# Substitutions in a nanobody against a DUF1488 protein

The target was a DUF1488 domain-containing protein from the Rhizobium/Agrobacterium group.

Target sequence: MALSFPNSSRSYDETHSRIRFLGYDGMFEVRFYVPAEVLTAGLSHWTASESDYLASFDALRSKILDAAKSAYKSRPNRSITLALEHFK

Starting nanobody, numbered sequentially along the chain: QVQLVESGGGLVQAGASLRLSCAASGSINTGLLYIMGWYRQAPGKQRELVAAISSDSGSTNYADSVKGRFTISRDRAKNMVYLQMNSLKPEDTAVYYCNFRQFELDRSTQSWGQGTQVTVSS

Folding the sequences together gives this model.
């Protein structure tokens, strides 16, 4: 399965404290989420807000997309939430 | 390797103010999420968070015991973080440590300063 990321858009969902981005397996849209706690290495978080998380995502995009590809390959799904285990 | 140098500590009377400064140098990855802040440790107690500020948004967090009295601020261009401490109480007596923590997904790195003594006499 060849997952692609044809654009670099992403957004922050404050209600669920996670970043959302999209990949495509052919014509099929795959929704990916990165919880804010993943961006703080699983530590209980106290201070960061939306712009901190988006900046972190942008700085780490290649690693996050690689993890998304691996997660999708391991267990294909139309909606995948990345966890710390996906980056080991 | 991020090095931190604190300054501004001293001996003051209750009700006085002090301003602590922390200069960060070294390999800071400004694209990553990092948090700078202040912890303190009184004799016989564990080190505790006092105040912290995030890298991009400048969002802050304070210990309940200092809310309304202490203010954390930063100068991003100079990699400086400040703690304005007003209405000081004897229970604020401690060594104050600057802290830097940077996050890269499944790992973080942390640096501490040497500490600066704050003593508040009654």
């Amino acid at each position: 399965m060849a997952l692609s990321f044809p654009n670099s858009s992403r957004s922050y969902d404050e209600t669920h404290s996670r970043i959302r981005f999209l990949g495509y397996d052919g014509m099929f849209e795959v929704r990916f989420y990165v919880p804010a706690e993943v961006l703080t290495a699983g530590l209980s978080h106290w201070t960061a807000s939306e712009s901190d998380y988006l900046a972190s995502f942008d700085a780490l995009r290649s690693k996050i997309l690689d993890a998304a590809k691996s997660a999708y390959k391991s267990r294909p799904n139309r909606s995948i939430t990345l966890a710390l285990e996906h980056f080991k | 390797q991020v090095q931190l140098v604190e300054s501004g500590g001293g001996l003051v009377q209750a009700g006085a103010s002090l301003r602590l400064s922390c200069a960060a140098s070294g390999s800071i990855n400004t694209g990553l999420l990092y948090i700078m802040g202040w912890y303190r440790q009184a004799p016989g107690k564990q080190r505790e968070l006092v105040a912290a500020i995030s890298s991009d948004s400048g969002s802050t967090n304070y210990a309940d015991s200092v809310k309304g009295r202490f203010t954390i601020s930063r100068d991003r261009a100079k990699n400086m973080v400040y703690l304005q401490m007003n209405s000081l109480k004897p229970e604020d007596t401690a060594v104050y440590y600057c802290n830097f923590r940077q996050f890269e997904l499944d790992r973080s790195t942390q640096s501490w300063g040497q500490g600066t003594q704050v003593t508040v006499s009654s």

Nothing was measured in a laboratory: all structures and effects on binding are computed predictions.

## Leu33→Arg/Ser57→Lys/Leu105→Phe

The binder's Leu33, in CDR1, lay against target Ala48 and Asp52, while its Ser57, in CDR2, hydrogen-bonded to target Ser49 and Asp52. In CDR3, Leu105 nestled among target Leu60, Lys63, Ile64 and Phe87 and made a backbone hydrogen bond to target Ala41.

With all three replaced, computed binding went down sharply, and the starting design remained the incumbent. The variant had no reliable placement on the target, and the damage could not be assigned to any one substitution.

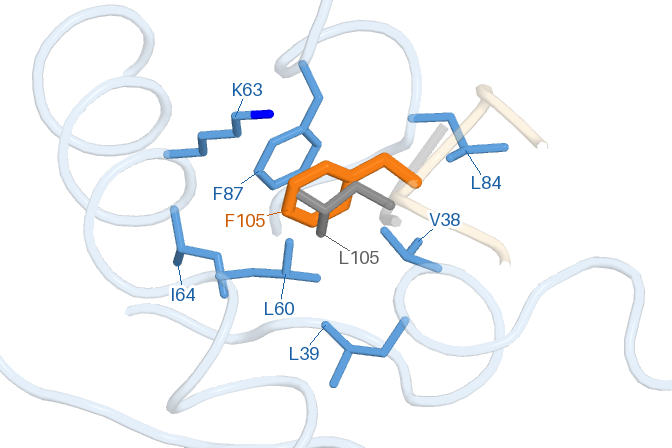
Leu105→Phe near target Leu60, Lys63, Ile64 and Phe87, with the old side chain gray, the new one orange and target residues blue. Only one of the repeated predictions is pictured each time, with dashes for its possible hydrogen bonds; only those that persist from model to model count as bonds in the text.

## Ile35→Ala

Ile35 of CDR1 rested against the target's Trp46 and Thr47. Shortening it to alanine was predicted to be very damaging, and the variant was dropped. No dependable bound structure emerged. In this design, the branched side chain probably supplied nonpolar contact that its neighbors could not replace.

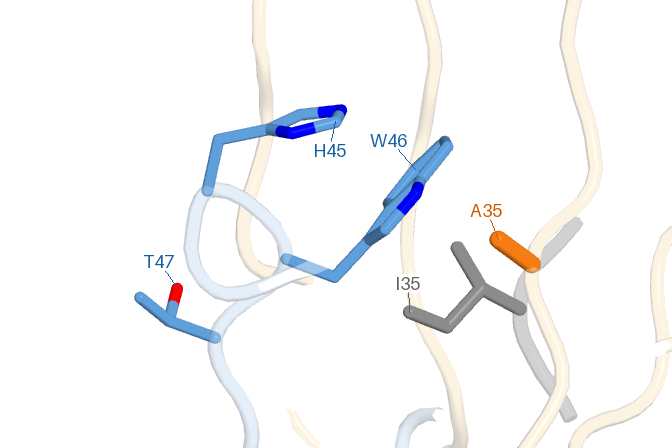
Ile35→Ala beside target His45, Trp46 and Thr47.

## Ser59→Asn

Ser59 in CDR2 hydrogen-bonded to target Ser49. Asparagine was predicted to be tolerated, with no clear gain, so the incumbent stayed.

The new amide bonded to the backbone of target Thr47 and touched target Ser49, while binder Ser54 also came against Thr47. One polar contact seems to have been traded for another of similar worth.

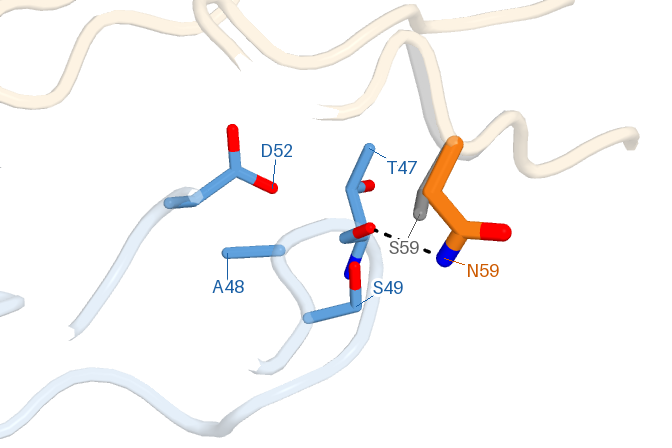
Ser59→Asn with target Thr47, Ala48, Ser49 and Asp52.

## Ala52→Tyr/Asp106→Gly/Ser108→Gln

Ala52 of CDR2 only grazed target Thr47. In CDR3, Asp106 leaned on target Phe87, and Ser108 brushed target Ala41 and Leu43.

Together the substitutions were predicted to diminish binding greatly, and none was kept. The complex could not be modelled with confidence. Added bulk or a loop loosened by glycine might have been responsible, but the effects could not be separated.

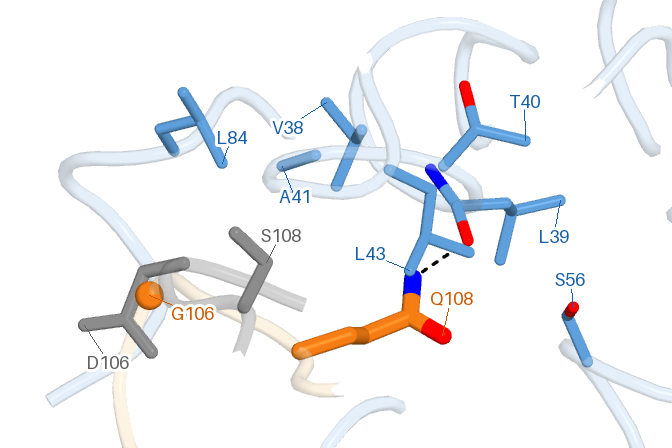
Ser108→Gln and Asp106→Gly with target residues including Thr40, Ala41 and Leu43.

## Ser54→Asn

The binder's Ser54, in CDR2, formed a hydrogen bond with target Asp52. Computed binding fell steeply with asparagine, leaving the incumbent in place. The variant's position on the target was uncertain. Perhaps, in these surroundings, the longer amide could not reproduce the geometry of the serine hydroxyl.

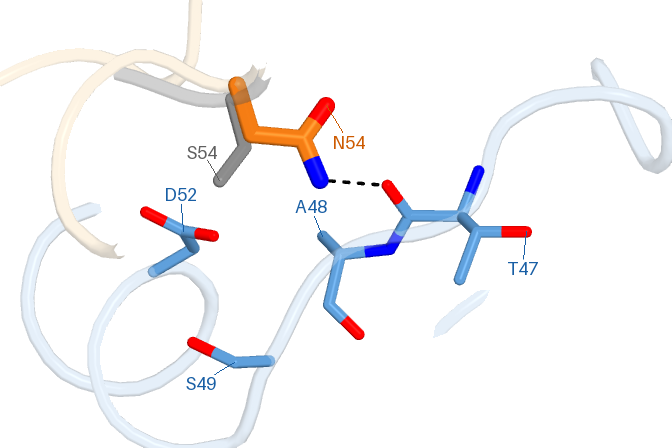
Ser54→Asn near target Thr47, Ala48, Ser49 and Asp52.

## Ala52→Trp

Binder Ala52, in marginal contact with target Thr47, was exchanged for the largest side chain. This was predicted to be very harmful and was not carried forward. No trustworthy arrangement of the two proteins was found, possibly because CDR2, as it then sat on the target, left too little room for an indole ring.

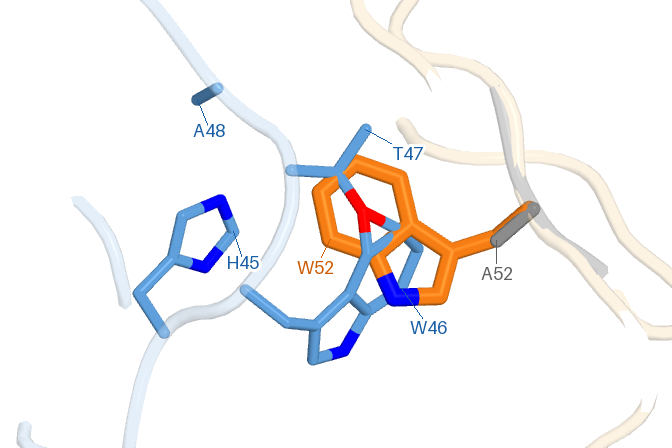
Ala52→Trp laid onto the earlier design's pose, near target His45, Trp46 and Thr47.

## Leu32→Ile/Thr60→Tyr/Leu105→Ala

Leu32 of CDR1 touched target Leu60, and Thr60 of CDR2 skimmed target Thr47. Binder Leu105 occupied the patch formed by target Leu60, Lys63, Ile64 and Phe87.

Computed binding went far down, and the variant, which lacked a credible bound structure, was set aside. Removing most of the Leu105 side chain from a largely nonpolar patch is a plausible cause, although that substitution was not tested alone.

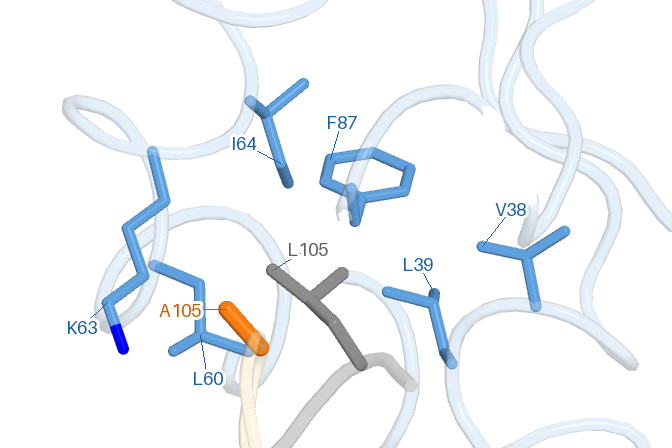
Leu105→Ala laid onto the earlier design's pose, among target Leu60, Lys63, Ile64 and Phe87.

## Asp56→Phe

Asp56 in CDR2 hydrogen-bonded to target Ser51 and, through its backbone, to target Asp52, whose carboxylate lay close to its own. Phenylalanine was predicted to boost binding, and this variant became the incumbent.

The ring settled against target Asp52, Ala55 and Ser56. Binder Leu33 shifted from target Ala48 to Ser56, binder Asn61 gained a hydrogen bond to the backbone of target Thr47, and binder Ser59 lost its bond to target Ser49. Relieving repulsion between negative charges while covering more of the target helix probably outweighed the lost hydrogen bonds.

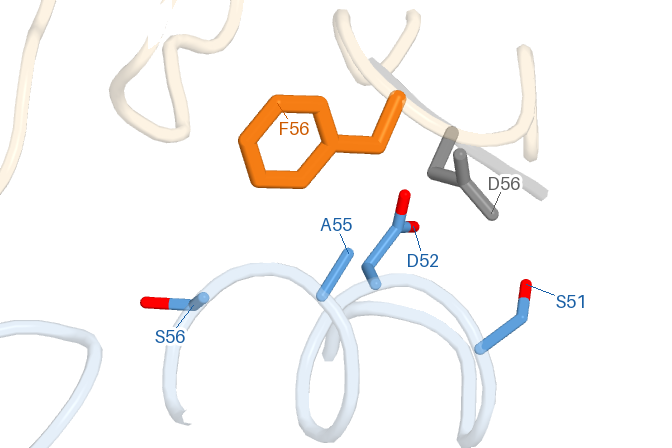
Asp56→Phe with target Ser51, Asp52, Ala55 and Ser56.

## Glu104→Tyr

Glu104 in CDR3 formed a salt bridge with target Lys63. Its replacement was predicted to be harmless but no improvement, so the Phe56 incumbent stood.

Tyrosine found no lasting contact, and binder Asn61 lost its bond to target Thr47. However, binder Arg107 no longer sat near the like charge of target Lys63, which may have offset those losses.

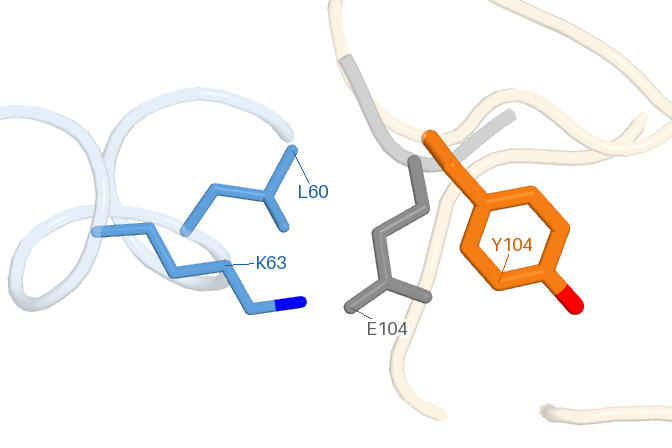
Glu104→Tyr beside target Leu60 and Lys63.

## Gly31→Ala/Leu32→Met/Arg107→Lys

In CDR1, Gly31 just reached target Ala59 and Leu32 lay on target Leu60. Arg107 of CDR3 was close to target Lys63. The combination was predicted to be harmful and was discarded.

Binder Ala31 still only brushed target Ala59, Met32 touched both that residue and target Leu60, and Lys107 had no consistent partner. Elsewhere, binder Leu33, Asn61 and Leu105 lost contacts with target Ser56, Thr47 and Ile64, respectively. Even these conservative substitutions apparently disturbed the wider fit.

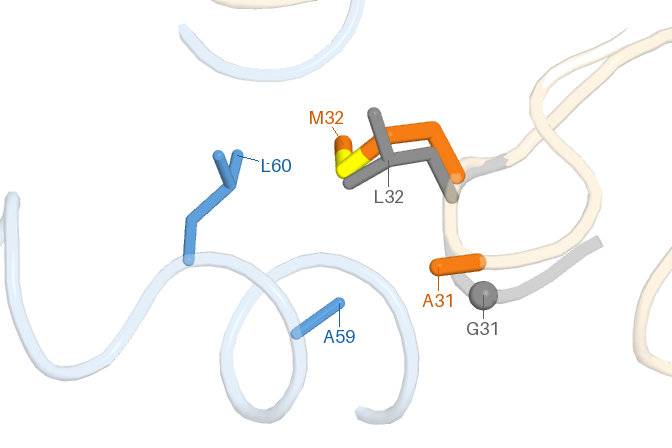
Leu32→Met and Gly31→Ala near target Ala59 and Leu60.

## Leu33→Lys

In the incumbent, binder Leu33 sat against target Asp52 and Ser56. Lysine sent computed binding sharply down, so leucine stayed. No convincing complex was obtained. A nearby aspartate does not guarantee a salt bridge, and the cost of stripping water from a charged group may have dominated here.

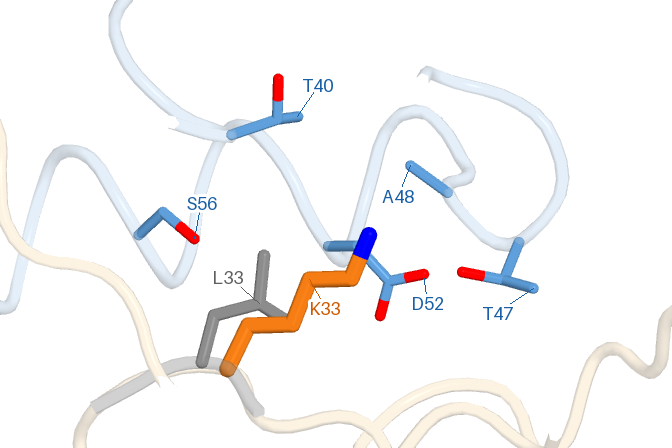
Leu33→Lys with target residues including Ala48, Asp52 and Ser56.

## Phe103→Leu

Phe103 of CDR3 contacted target Thr40 and Leu43. Leucine was predicted to diminish binding severely and was not adopted.

It touched target Thr40 and Ala41, while binder Leu33, Leu105 and Asp106 lost hold of target Ser56, Ile64 and Phe87, respectively. Hydrophobicity alone seemed insufficient: the broad, flat ring may have helped seat the surrounding loops.

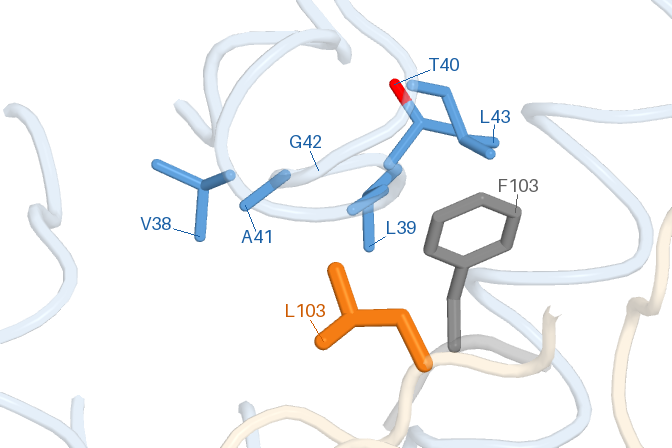
Phe103→Leu near target Leu39, Thr40, Ala41 and Leu43.

## Ser54→Lys

Binder Ser54 still hydrogen-bonded to target Asp52. Putting lysine there was predicted to be highly damaging, and the incumbent was unchanged. The variant could not be placed reliably. Despite its complementary charge, lysine was probably too long for this close approach to the target.

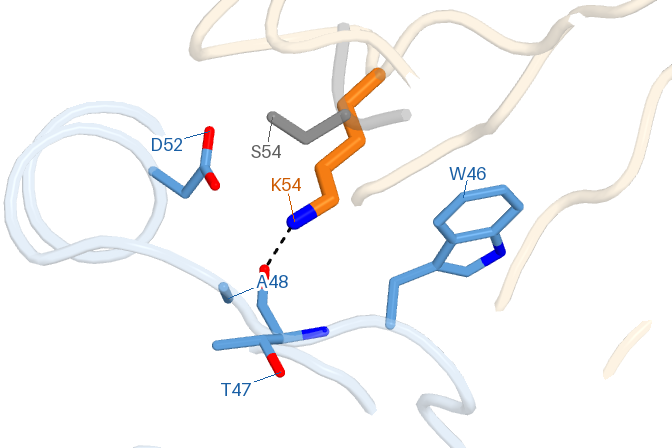
Ser54→Lys beside target Trp46, Thr47, Ala48 and Asp52.

## Ala52→Trp with Phe56 present

In the incumbent, binder Ala52 now lay against target Trp46. This time tryptophan was predicted to be advantageous, and the variant became the new incumbent.

Trp52 also rested on target Trp46, presumably covering more of it. Binder Phe56 gained a backbone hydrogen bond to target Asp52, and binder Phe103 left target Leu43. Only Asp56→Phe distinguished this variant from the earlier Ala52→Trp variant, suggesting that it had reseated CDR2 enough to accommodate the indole.

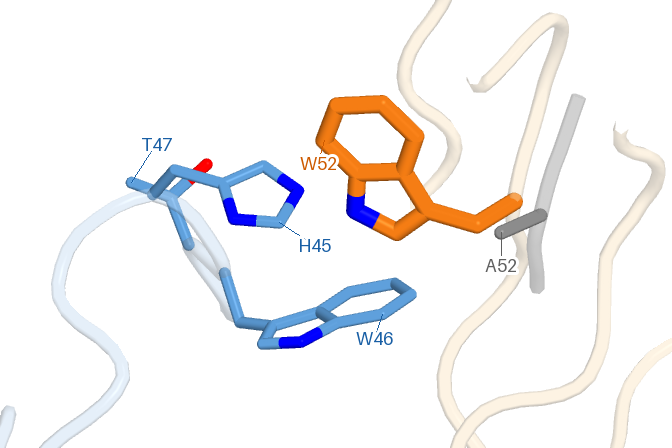
Ala52→Trp with target His45, Trp46 and Thr47.

## Gly31→Val/Ile35→Ala/Ser54→Asn

Binder Gly31 grazed target Ala59, binder Ile35 touched target Trp46, and binder Ser54 bonded to target Asp52. Computed binding went up, and all three substitutions passed into the incumbent.

Val31 remained peripheral, and Ala35 kept contact with target Trp46. Asn54 hydrogen-bonded to the target's Trp46 and Thr47 backbone and lay against its Ala48. Binder Trp52 gained a bond to that same backbone and binder Ser59 to target Asp52, although binder Phe56 and Leu105 lost target Ser56 and Ile64, respectively.

Ile35→Ala and Ser54→Asn had each been predicted to be very harmful in the starting design. With bulky Trp52 present, a smaller residue 35 may have made room while asparagine found new partners, but no single substitution can be credited.

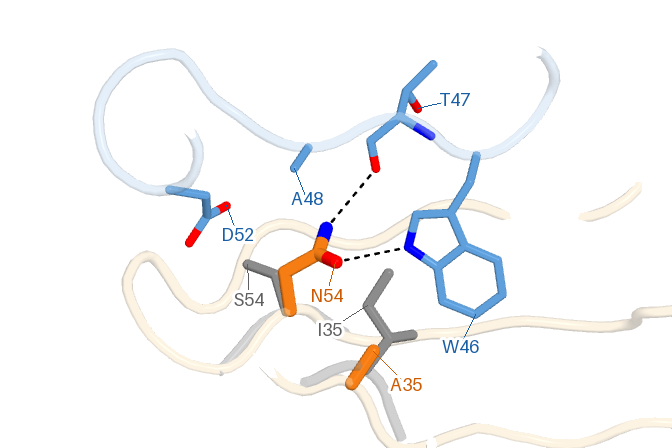
Ser54→Asn and Ile35→Ala near target Trp46, Thr47, Ala48 and Asp52.

## Ser55→Asn

Ser55 in CDR2 made only glancing contact with target Asp52. Asparagine was predicted to diminish binding, so serine was retained.

Asn55 had no stable target partner. Binder Leu105 regained target Ile64, but binder Asn54 and framework Leu49 lost interactions with target Trp46, and binder Phe103 lost target Ala41. The effect was probably indirect, through the shape of the loop.

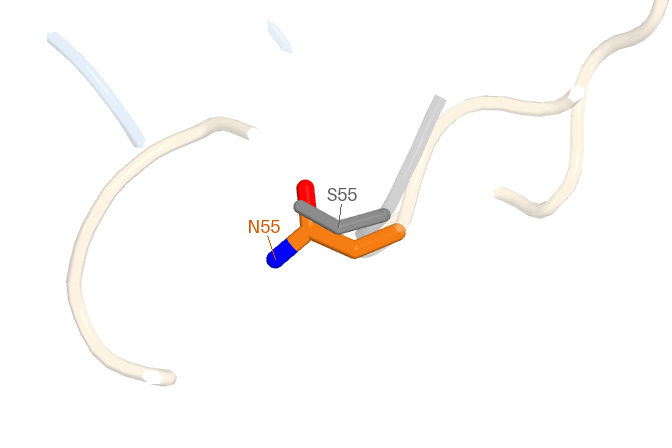
Ser55→Asn, with no target residue close enough to be drawn.

## Phe103→Ser

By this point, binder Phe103 lay across target Thr40, Ala41 and Trp46. With serine, computed binding dropped far below that of the incumbent, which was kept.

Ser103 still touched target Thr40 and bonded to the backbone of target Ala41, but did not reach Trp46. Gains elsewhere, including a salt bridge from binder Asp106 to target Lys63, came with lost contacts at binder Leu33, Leu49 and Trp52. New polar interactions apparently could not make up for the ring.

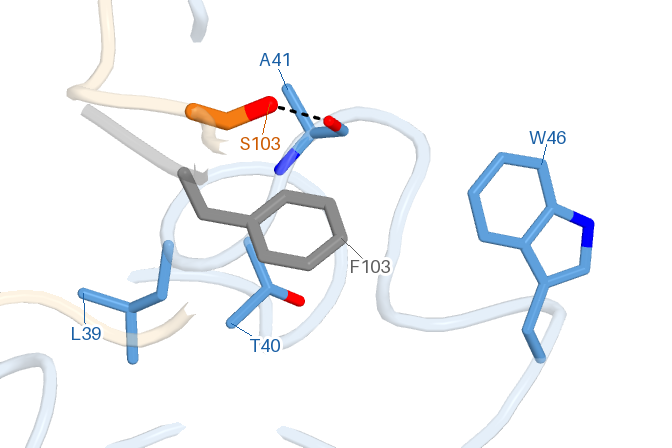
Phe103→Ser with target Leu39, Thr40, Ala41 and Trp46.

## Leu33→Tyr

Binder Leu33 rested on target Asp52 and Ser56. Tyrosine was predicted to be strongly damaging and was rejected. No well-defined complex resulted. Taken with the lysine variant, this suggested a snug site suited to a compact nonpolar side chain.

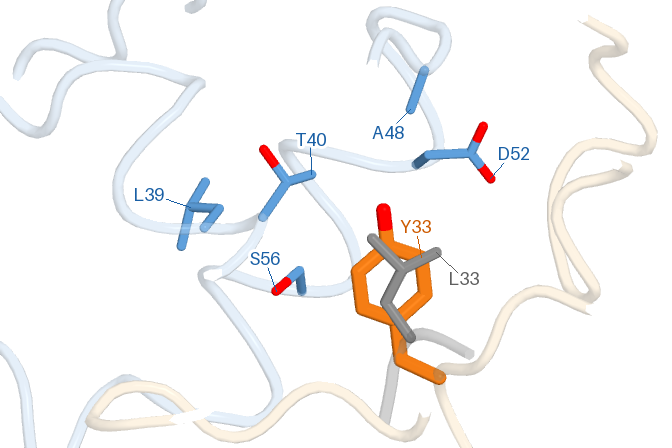
Leu33→Tyr laid onto the earlier design's pose, near target Ala48, Asp52 and Ser56.

## What this target wants from a binder

The best design carried Gly31→Val/Ile35→Ala/Ala52→Trp/Ser54→Asn/Asp56→Phe. Its computed binding was far above that of the start, and its interface was modelled with confidence.

Final sequence: QVQLVESGGGLVQAGASLRLSCAASGSINTVLLYAMGWYRQAPGKQRELVAWINSFSGSTNYADSVKGRFTISRDRAKNMVYLQMNSLKPEDTAVYYCNFRQFELDRSTQSWGQGTQVTVSS

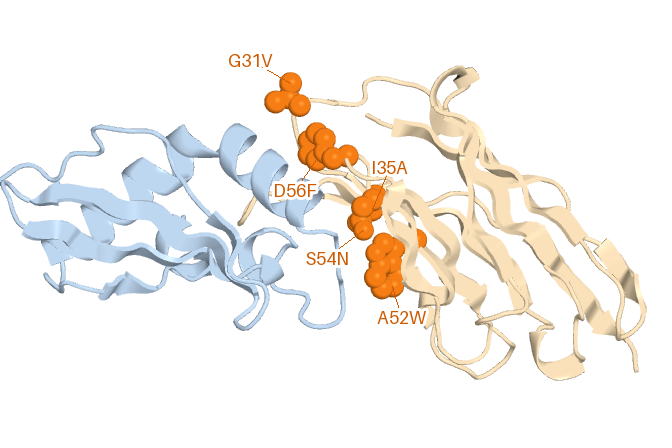
The whole final complex, with the target pale blue, the binder pale orange and side chains that differ from the start as orange spheres.

The predictions favor surrounding target Trp46 with nonpolar and aromatic side chains, here the binder's Ala35, Leu49, Trp52 and Phe103, with Asn54 adding hydrogen bonds to that target loop. These preferences depended on context: Trp52 was favored only after Phe56, and Ala35 and Asn54 only as a group with Val31 once both aromatics were present.

Around target Asp52, they favor neutral binder residues: leucine at 33, phenylalanine rather than an acid at 56, and hydrogen-bonding groups such as Ser57 and Ser59. On the patch around target Leu60 and Phe87, binder Leu32 and Leu105 supplied nonpolar contact and are best retained, though neither was changed alone. The salt bridge from binder Glu104 appeared dispensable.

The predictions argue against lysine at binder positions 33 or 54, tyrosine at 33, asparagine at 55, and smaller, nonaromatic residues at 103. Overall, they favor a close fit and well-placed neutral hydrogen bonds over added positive charge.